The target was the Maltogenic Amylase C-terminal domain-containing protein from Dyadobacter.

Target sequence: MHSTIESIAPIFQTAIPEFWGEHKQDSSFMESLQFVIRACPALQFGDCHWRTISENGTDFMLPEDAENLPAHVIAWSRILDGKELLCAVNLHRQQQCVVYVTIDYDLQVSNSKLNRLFGPDNTPTELNVEDRNGKCVRLTIPPDSLVIYG

Starting minibinder: MSEELARAFYEAAARSKRAFRFFVISDFIYDLVEAGMDLDSPEIRELLERLKREFIERFVEVAGDESLSDEEKERILREYLKEYLEEVRRAQQ

Predicted structure:
Amino acid sequence: MHSTIESIAPIFQTAIPEFWGEHKQDSSFMESLQFVIRACPALQFGDCHWRTISENGTDFMLPEDAENLPAHVIAWSRILDGKELLCAVNLHRQQQCVVYVTIDYDLQVSNSKLNRLFGPDNTPTELNVEDRNGKCVRLTIPPDSLVIYG
Amino acid sequence: MSEELARAFYEAAARSKRAFRFFVISDFIYDLVEAGMDLDSPEIRELLERLKREFIERFVEVAGDESLSDEEKERILREYLKEYLEEVRRAQQ
């Protein structure tokens, strides 16, 4: 019997590698991503803050593990020098996800905007900061997509 | 990764879904940081491979420790991610 890193838990071994396997062969995707990372020190050196997610706008929680991942969305912020960039990935292969995501209560201002720094052209170019569970934004994330707002 | 480390990882992941989810997200963040680096440098590639292996080992220790709450496990792993990011930053000087 052969045991390798590939035989480890499917969640760790499938969703993330499949995302990268698809996208890192796309030079347009990689060039755009590298440009944003180099332009944004928070993506390189910022503190990482997990963000809670709500499908209905009232019940905010960290997404369930692989057993119950209806949204398949993972969201986190990178914060450096008072600047917050919100990152999210939708690992679902076929379904778009619309979710509310918490952001930093102190750094963000109600009714302000976050601008799209990275993501598919069919995603919103701006997000409104709402007073919901502290502060949040409503993300629309196409299948198999990464978005970054700030 | 050795067969023994792989099995220990799997057992630790089963012990704490919350810590495992944090590891998965952290691994994605590692890949994002790496996407912005010059991977043609053998020194950078060796550093990144070592740091990722060390994070897996740290995860096994922390996630498998039943004396720690999920909140404590996340705090410890979050601090380790910060140390990783600092090591990467220094390597780019």

Nothing here rests on binding measurements; every structure and outcome was predicted.

## Candidate 1: I25L, L32Y

In the starting binder, the initial parent sequence, Ile25 lay against the target's Trp50, Ile74 and Trp76, and Leu32 against its Trp20, Leu33 and Trp76. Predicted binding with I25L and L32Y worsened. Leu25 lost target Ile74, while Tyr32 exchanged target Leu33 for Ile37. Either altered branching or a bulky phenol may have fitted this hydrophobic surface poorly.

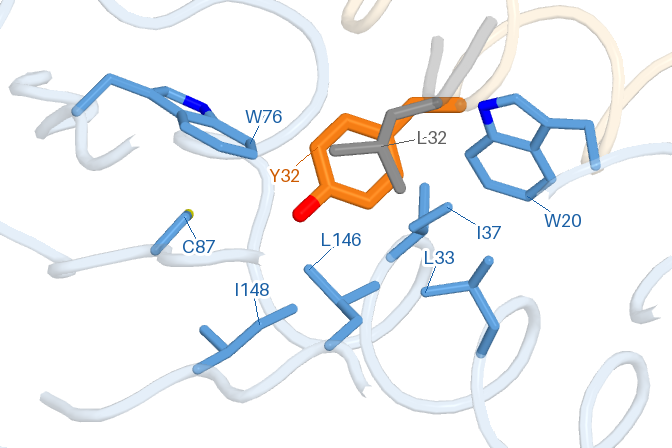
L32Y near target Trp20, Leu33, Ile37 and Trp76, with the old side chain gray, the new one orange and target residues blue. The close-ups each come from a single predicted structure, whose polar contacts are dashed; the text goes by what most predictions agree on, which may be fewer bonds.

## Candidate 2: F9Y, F20V, R89L

The binder's Phe9 and Phe20 both touched target Phe12, and its Arg89 rested on target Phe45. The variant was predicted to bind far worse. It could not be placed reliably on the target, so no contacts showed which mutation was responsible.

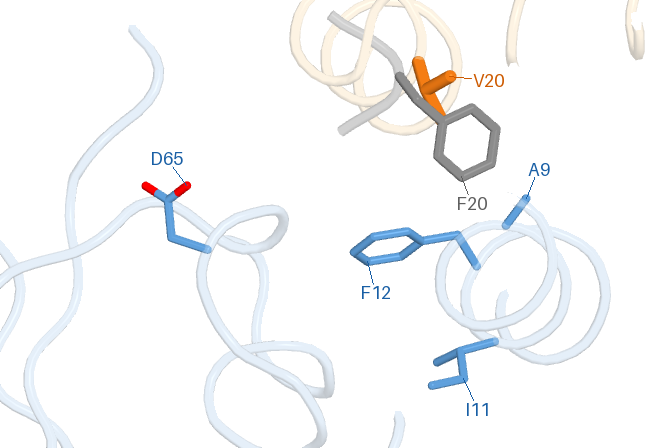
F20V beside target Ala9, Ile11 and Phe12.

## Candidate 3: F22H, S41D

Binder Phe22 leaned on target Trp50, while Ser41, in a binder loop, made no lasting contact. The pair was computed to be roughly affinity-neutral. His22 stayed against Trp50 and added a hydrogen bond to it, suggesting that a polar ring could stand in for phenylalanine.

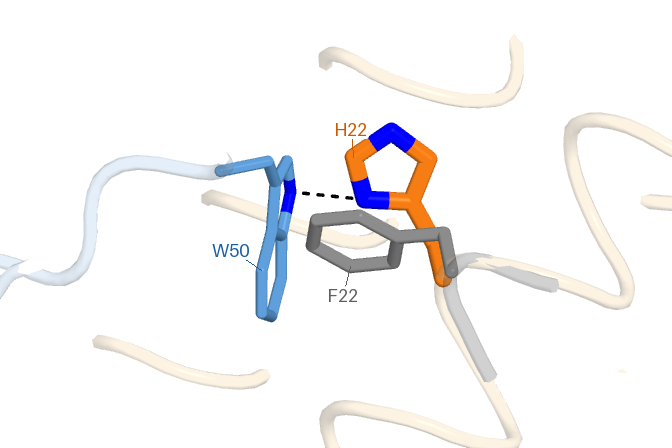
F22H beside target Trp50.

## Candidate 4: F22H, Y30F, L47A

Of these binder positions, only Phe22 steadily met the target, at Trp50. Given the three mutations, modelled binding stayed about level. His22 again hydrogen-bonded to Trp50, but the binder shifted, and its Phe9 and Phe23 left target Phe12. Those contacts therefore appeared dispensable.

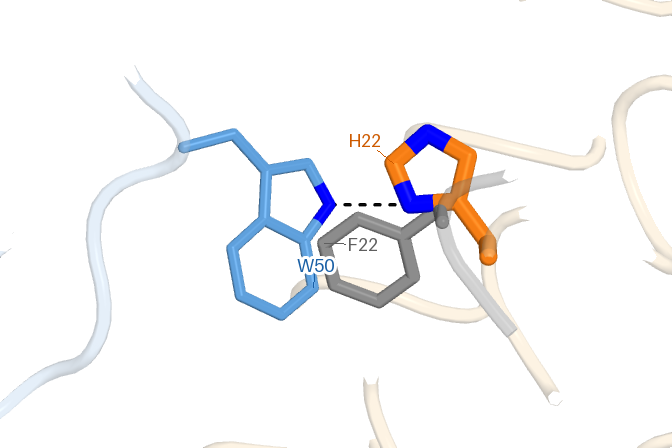
F22H with the target's Trp50.

## Candidate 5: D27Q, L81R

Binder Asp27 touched target Phe12, and binder Leu81 grazed target Cys48. The mutations kept predicted affinity essentially unchanged. Gln27 lost its contact while Arg81 settled against Cys48; the effects may have been small or may have cancelled.

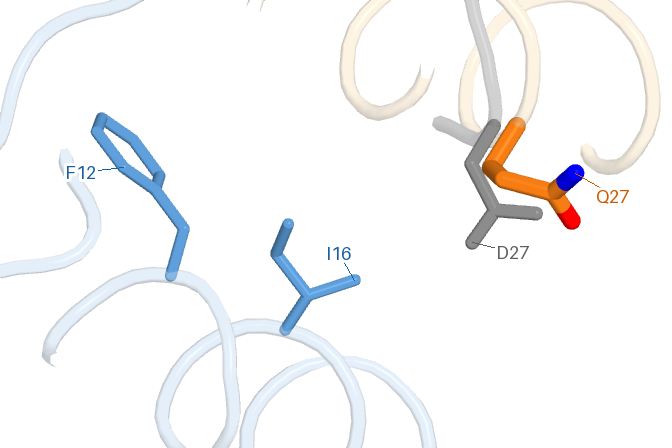
D27Q near target Phe12 and Ile16.

## Candidate 6: F20V, I25R, R89I

The binder's Phe20 met target Phe12, its Ile25 the patch of target Trp50, Ile74 and Trp76, and its Arg89 target Phe45. Predicted binding with these mutations worsened greatly, and no dependable arrangement emerged. Burying a charge at position 25 was plausibly costly, although candidate 2, which also carried F20V and lacked Arg89, had fallen steeply without it.

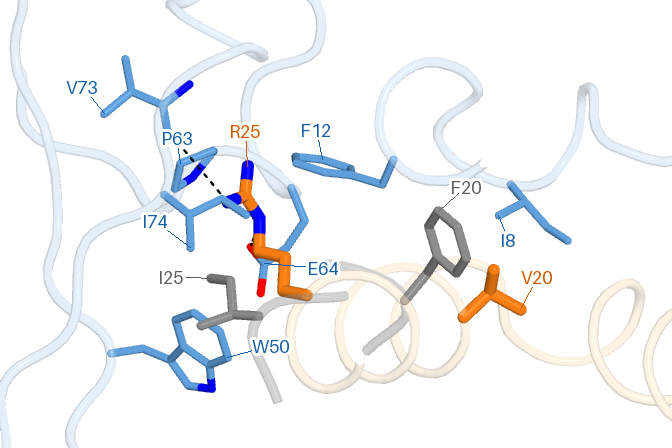
I25R and F20V near target Phe12, Trp50 and Ile74.

## Candidate 7: K17Y, F22L

Binder Lys17 formed a salt bridge with target Glu67, and binder Phe22 contacted target Trp50. The variant bound worse in the model. Tyr17 lay against target Thr4 and Ile8, while Leu22 retained Trp50. Losing the charge pair was one possible cause, but could not be separated from the effect of leucine.

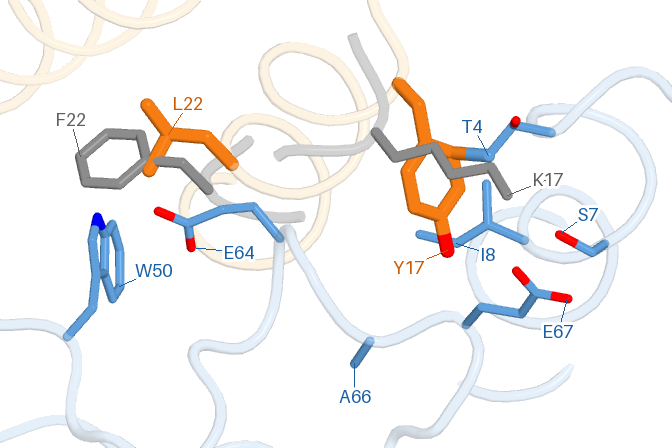
K17Y and F22L with target Thr4, Ile8, Trp50 and Glu67.

## Candidate 8: F20L, L81F

In the parent sequence, Phe20 sat on target Phe12 and Leu81 brushed target Cys48. The prediction for this pair was approximately affinity-neutral. Leu20 found target Ile8, and Phe81 made no stable contact. Position 20 apparently did not require a ring if a sizeable hydrophobic group remained.

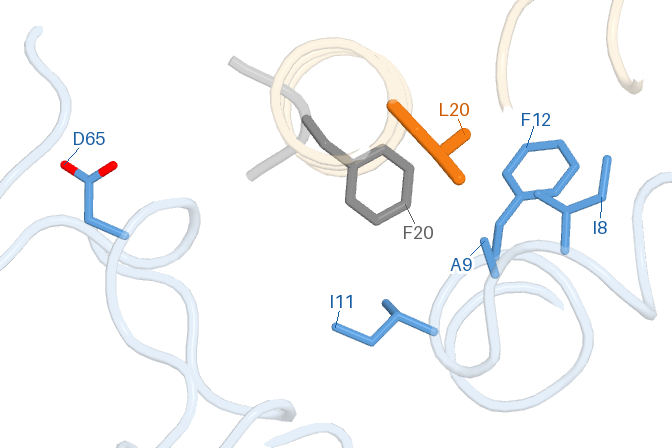
F20L near target Ile8 and Phe12.

## Candidate 9: M1G, F20R, S26R

Binder Met1 and Ser26 had no persistent partners, whereas Phe20 had target Phe12. With all three replaced, expected binding dropped. Arg20 only skimmed target Ile8 and Asp65, and the other two positions stayed unengaged. This was consistent with a need for nonpolar bulk at position 20, though F20R was not tested alone.

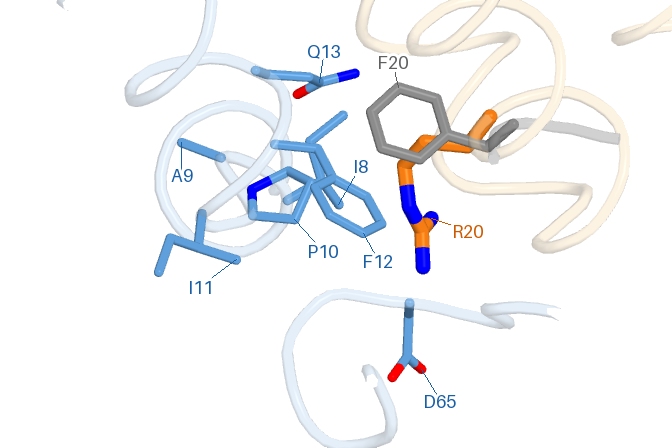
F20R among target Ile8, Phe12 and Asp65.

## Candidate 10: F22L, F23V, R89I

The binder's Phe22, Phe23 and Arg89 touched the target's Trp50, Phe12 and Phe45, respectively. Mutating them lowered predicted affinity. Leu22 and Ile89 kept their partners, but Val23 did not, and the binder moved, shedding contacts from its first helix. Candidate 4 had tolerated similar losses, so the contacts left the decline unexplained.

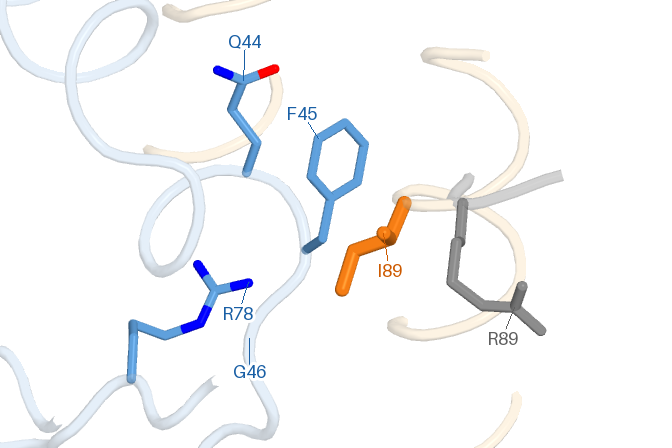
R89I near target Gln44 and Phe45, with the old binder superimposed on the new pose.

## Candidate 11: A6K, L32M

Binder Ala6 lacked a steady contact, while Leu32 nestled against target Trp20, Leu33 and Trp76. Computed binding with A6K and L32M held. Met32 touched target Trp20 and Ile37, and its flexible, nonpolar chain probably served much as leucine had.

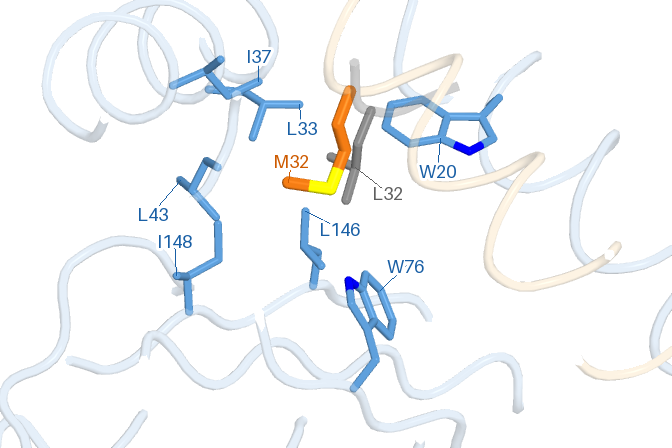
L32M among target Trp20, Leu33, Ile37 and Trp76.

## Candidate 12: Y10R, F23Y

Binder Tyr10 rested on target Ala9, and binder Phe23 on target Phe12. The variant was predicted to bind much like the parent sequence. Neither new side chain held a contact, and binder Phe9 and Asp27 also left Phe12, again suggesting that these interactions contributed little.

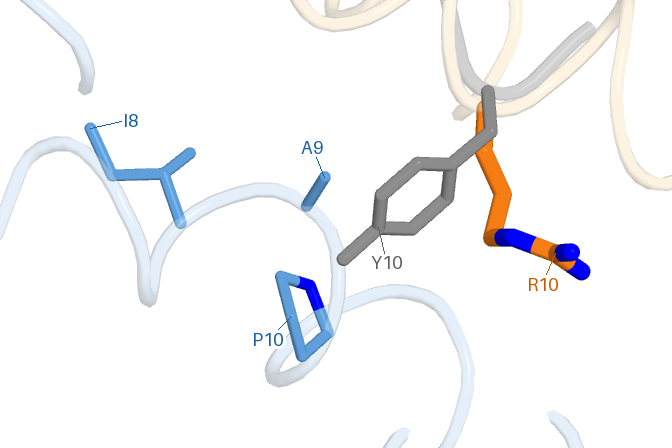
Y10R near target Ile8, Ala9 and Pro10.

## Candidate 13: F22V, I29V

On the binder's second helix, Phe22 met target Trp50, and Ile29 met target Cys48, Trp76 and Arg78. The mutations were predicted to be affinity-enhancing, and this candidate became the parent sequence. Val22 kept Trp50, while Val29 only just reached its neighbours. Smaller side chains may have let the helix sit more comfortably, but no new contact accounted for the gain.

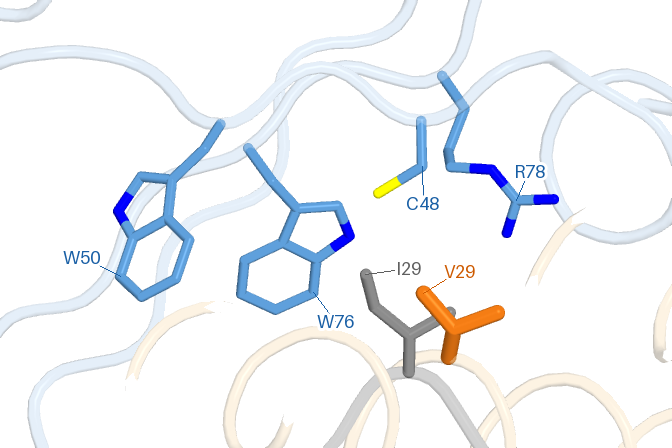
I29V near target Cys48, Trp76 and Arg78.

## Candidate 14: Y10R, E34D

In the new parent sequence, Tyr10 touched target Phe12 and Gln13, hydrogen-bonding to the latter; Glu34 had no regular partner. Given Y10R and E34D, predicted binding stayed roughly level. Arg10 moved to target Ile5 and Asp34 remained free, so the tyrosine's hydrogen bond seemed replaceable.

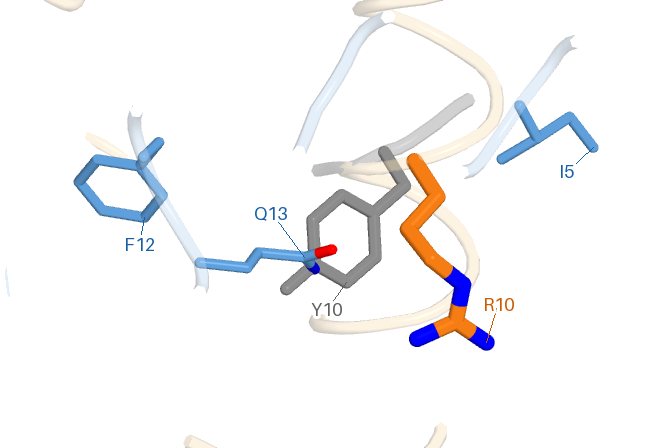
Y10R with target Ile5, Phe12 and Gln13.

## Candidate 15: F23Y, A35I

Binder Phe23 contacted target Phe12, and binder Ala35 offered only a backbone hydrogen bond to target Gln34. The mutations raised predicted affinity greatly, and both entered the parent sequence.

Ile35 preserved that bond and fitted against target Trp20, Met30, Leu33, Gln34 and Ile37. Nearby, binder Leu32 gained target Ile37, and the backbones of binder Gly36 and Met37 hydrogen-bonded to target Arg38. Tyr23 had no steady contact. Filling a hydrophobic hollow beyond alanine's reach was a plausible explanation, although only the pair was tested.

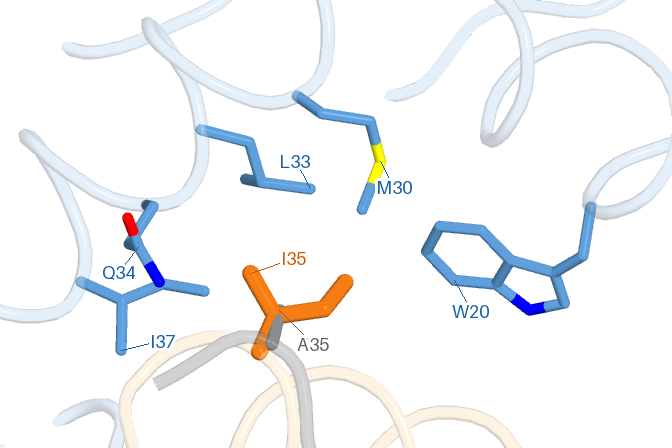
A35I among target Trp20, Met30, Leu33, Gln34 and Ile37.

## Candidate 16: M37A, L85I

Binder Met37 bonded through its backbone to target Arg38, and binder Leu85 lightly touched target Gln44, Gly46 and Arg78. Modelled binding with M37A and L85I held, and neither was retained. Ala37 kept the hydrogen bond, which presumably needed no particular side chain. Ile85 met target Phe45 and Gly46 without evident net benefit.

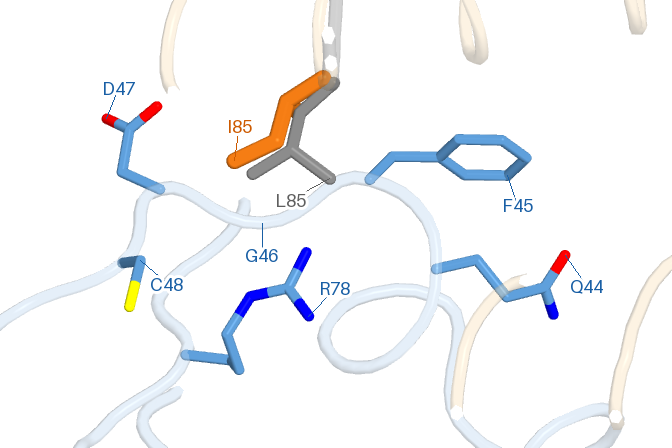
L85I near target Gln44, Phe45, Gly46 and Arg78.

## Candidate 17: Y10R, D31R, L85I

In the parent sequence, Tyr10 touched target Gln13, Asp31 lay against target Trp20 and hydrogen-bonded to it, and Leu85 made only glancing contacts. The variant was predicted to bind better and became the parent sequence.

Arg10 reached target Pro17, and Ile85 target Phe45. Arg31 lay on Trp20 despite the like charge of target Lys24 nearby. The binder also shifted, its Ala14 gaining target Gln13 and its Lys17 gaining target Ile8 and a hydrogen bond to the backbone of target Glu67. Because Y10R and L85I had appeared in neutral candidates, the gain may have required D31R or the combination.

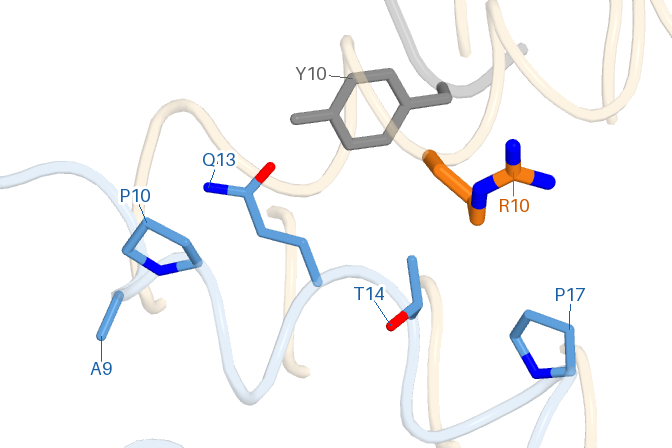
Y10R near target Gln13 and Pro17.

## Candidate 18: A14L, R31V

Binder Ala14 touched target Gln13 and shared a backbone hydrogen bond with target Ile8, while binder Arg31 lay on target Trp20. Given A14L and R31V, predicted binding dropped. Leu14 met target Pro10 instead, and Val31 kept Trp20. The binder shifted, separating its Arg10 from target Pro17 and its Lys17 from target Glu67. Leucine may have been too large for the close backbone approach, though losing arginine could also have mattered.

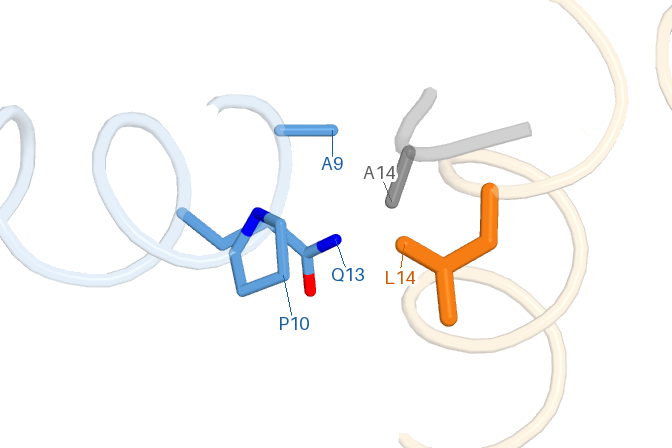
A14L near target Ala9, Pro10 and Gln13, with the old binder superimposed on the new pose.

## What the predictions favored

Candidate 17 was the best overall, predicted to bind far better than the starting design. It carried Y10R, F22V, F23Y, I29V, D31R, A35I and L85I.

Final sequence: MSEELARAFREAAARSKRAFRVYVISDFVYRLVEIGMDLDSPEIRELLERLKREFIERFVEVAGDESLSDEEKERILREYLKEYIEEVRRAQQ

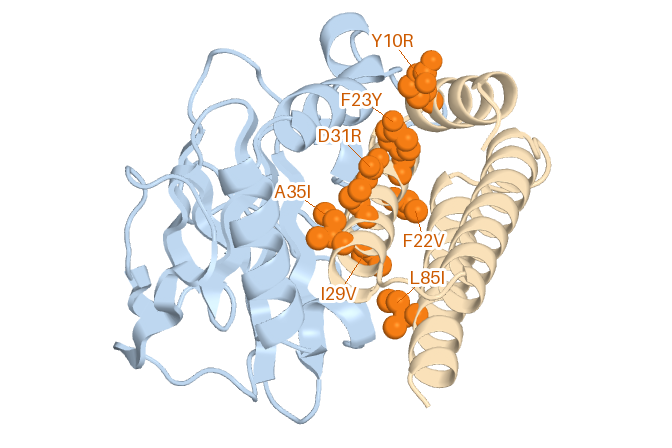
The final complex, with the target pale blue, the binder pale orange and side chains differing from the start as orange spheres.

The predictions favored a largely hydrophobic face on the binder's second helix, laid across the target's Phe12, Trp20, Trp50, Ile74 and Trp76. On the binder, this meant phenylalanine or leucine at 20, isoleucine at 25, leucine or methionine at 32, and isoleucine at 35, with compact valines together at 22 and 29. Binder Phe28, never mutated, sat among target Ile16, Phe19, Trp20 and Trp76. At the margins, the best design kept a small Ala14 and a hydrogen-bonding Lys17, and placed Ile85 and Arg89 on target Phe45, the arginine also forming a salt bridge with target Asp47.

The predictions disfavored candidates with valine or arginine at binder position 20, leucine or arginine at 25, tyrosine at 17 or 32, leucine at 14 or 22, valine at 23 or 31, or an aliphatic replacement for Arg89. Since mutations always came in groups, these preferences applied most securely to the combinations tried.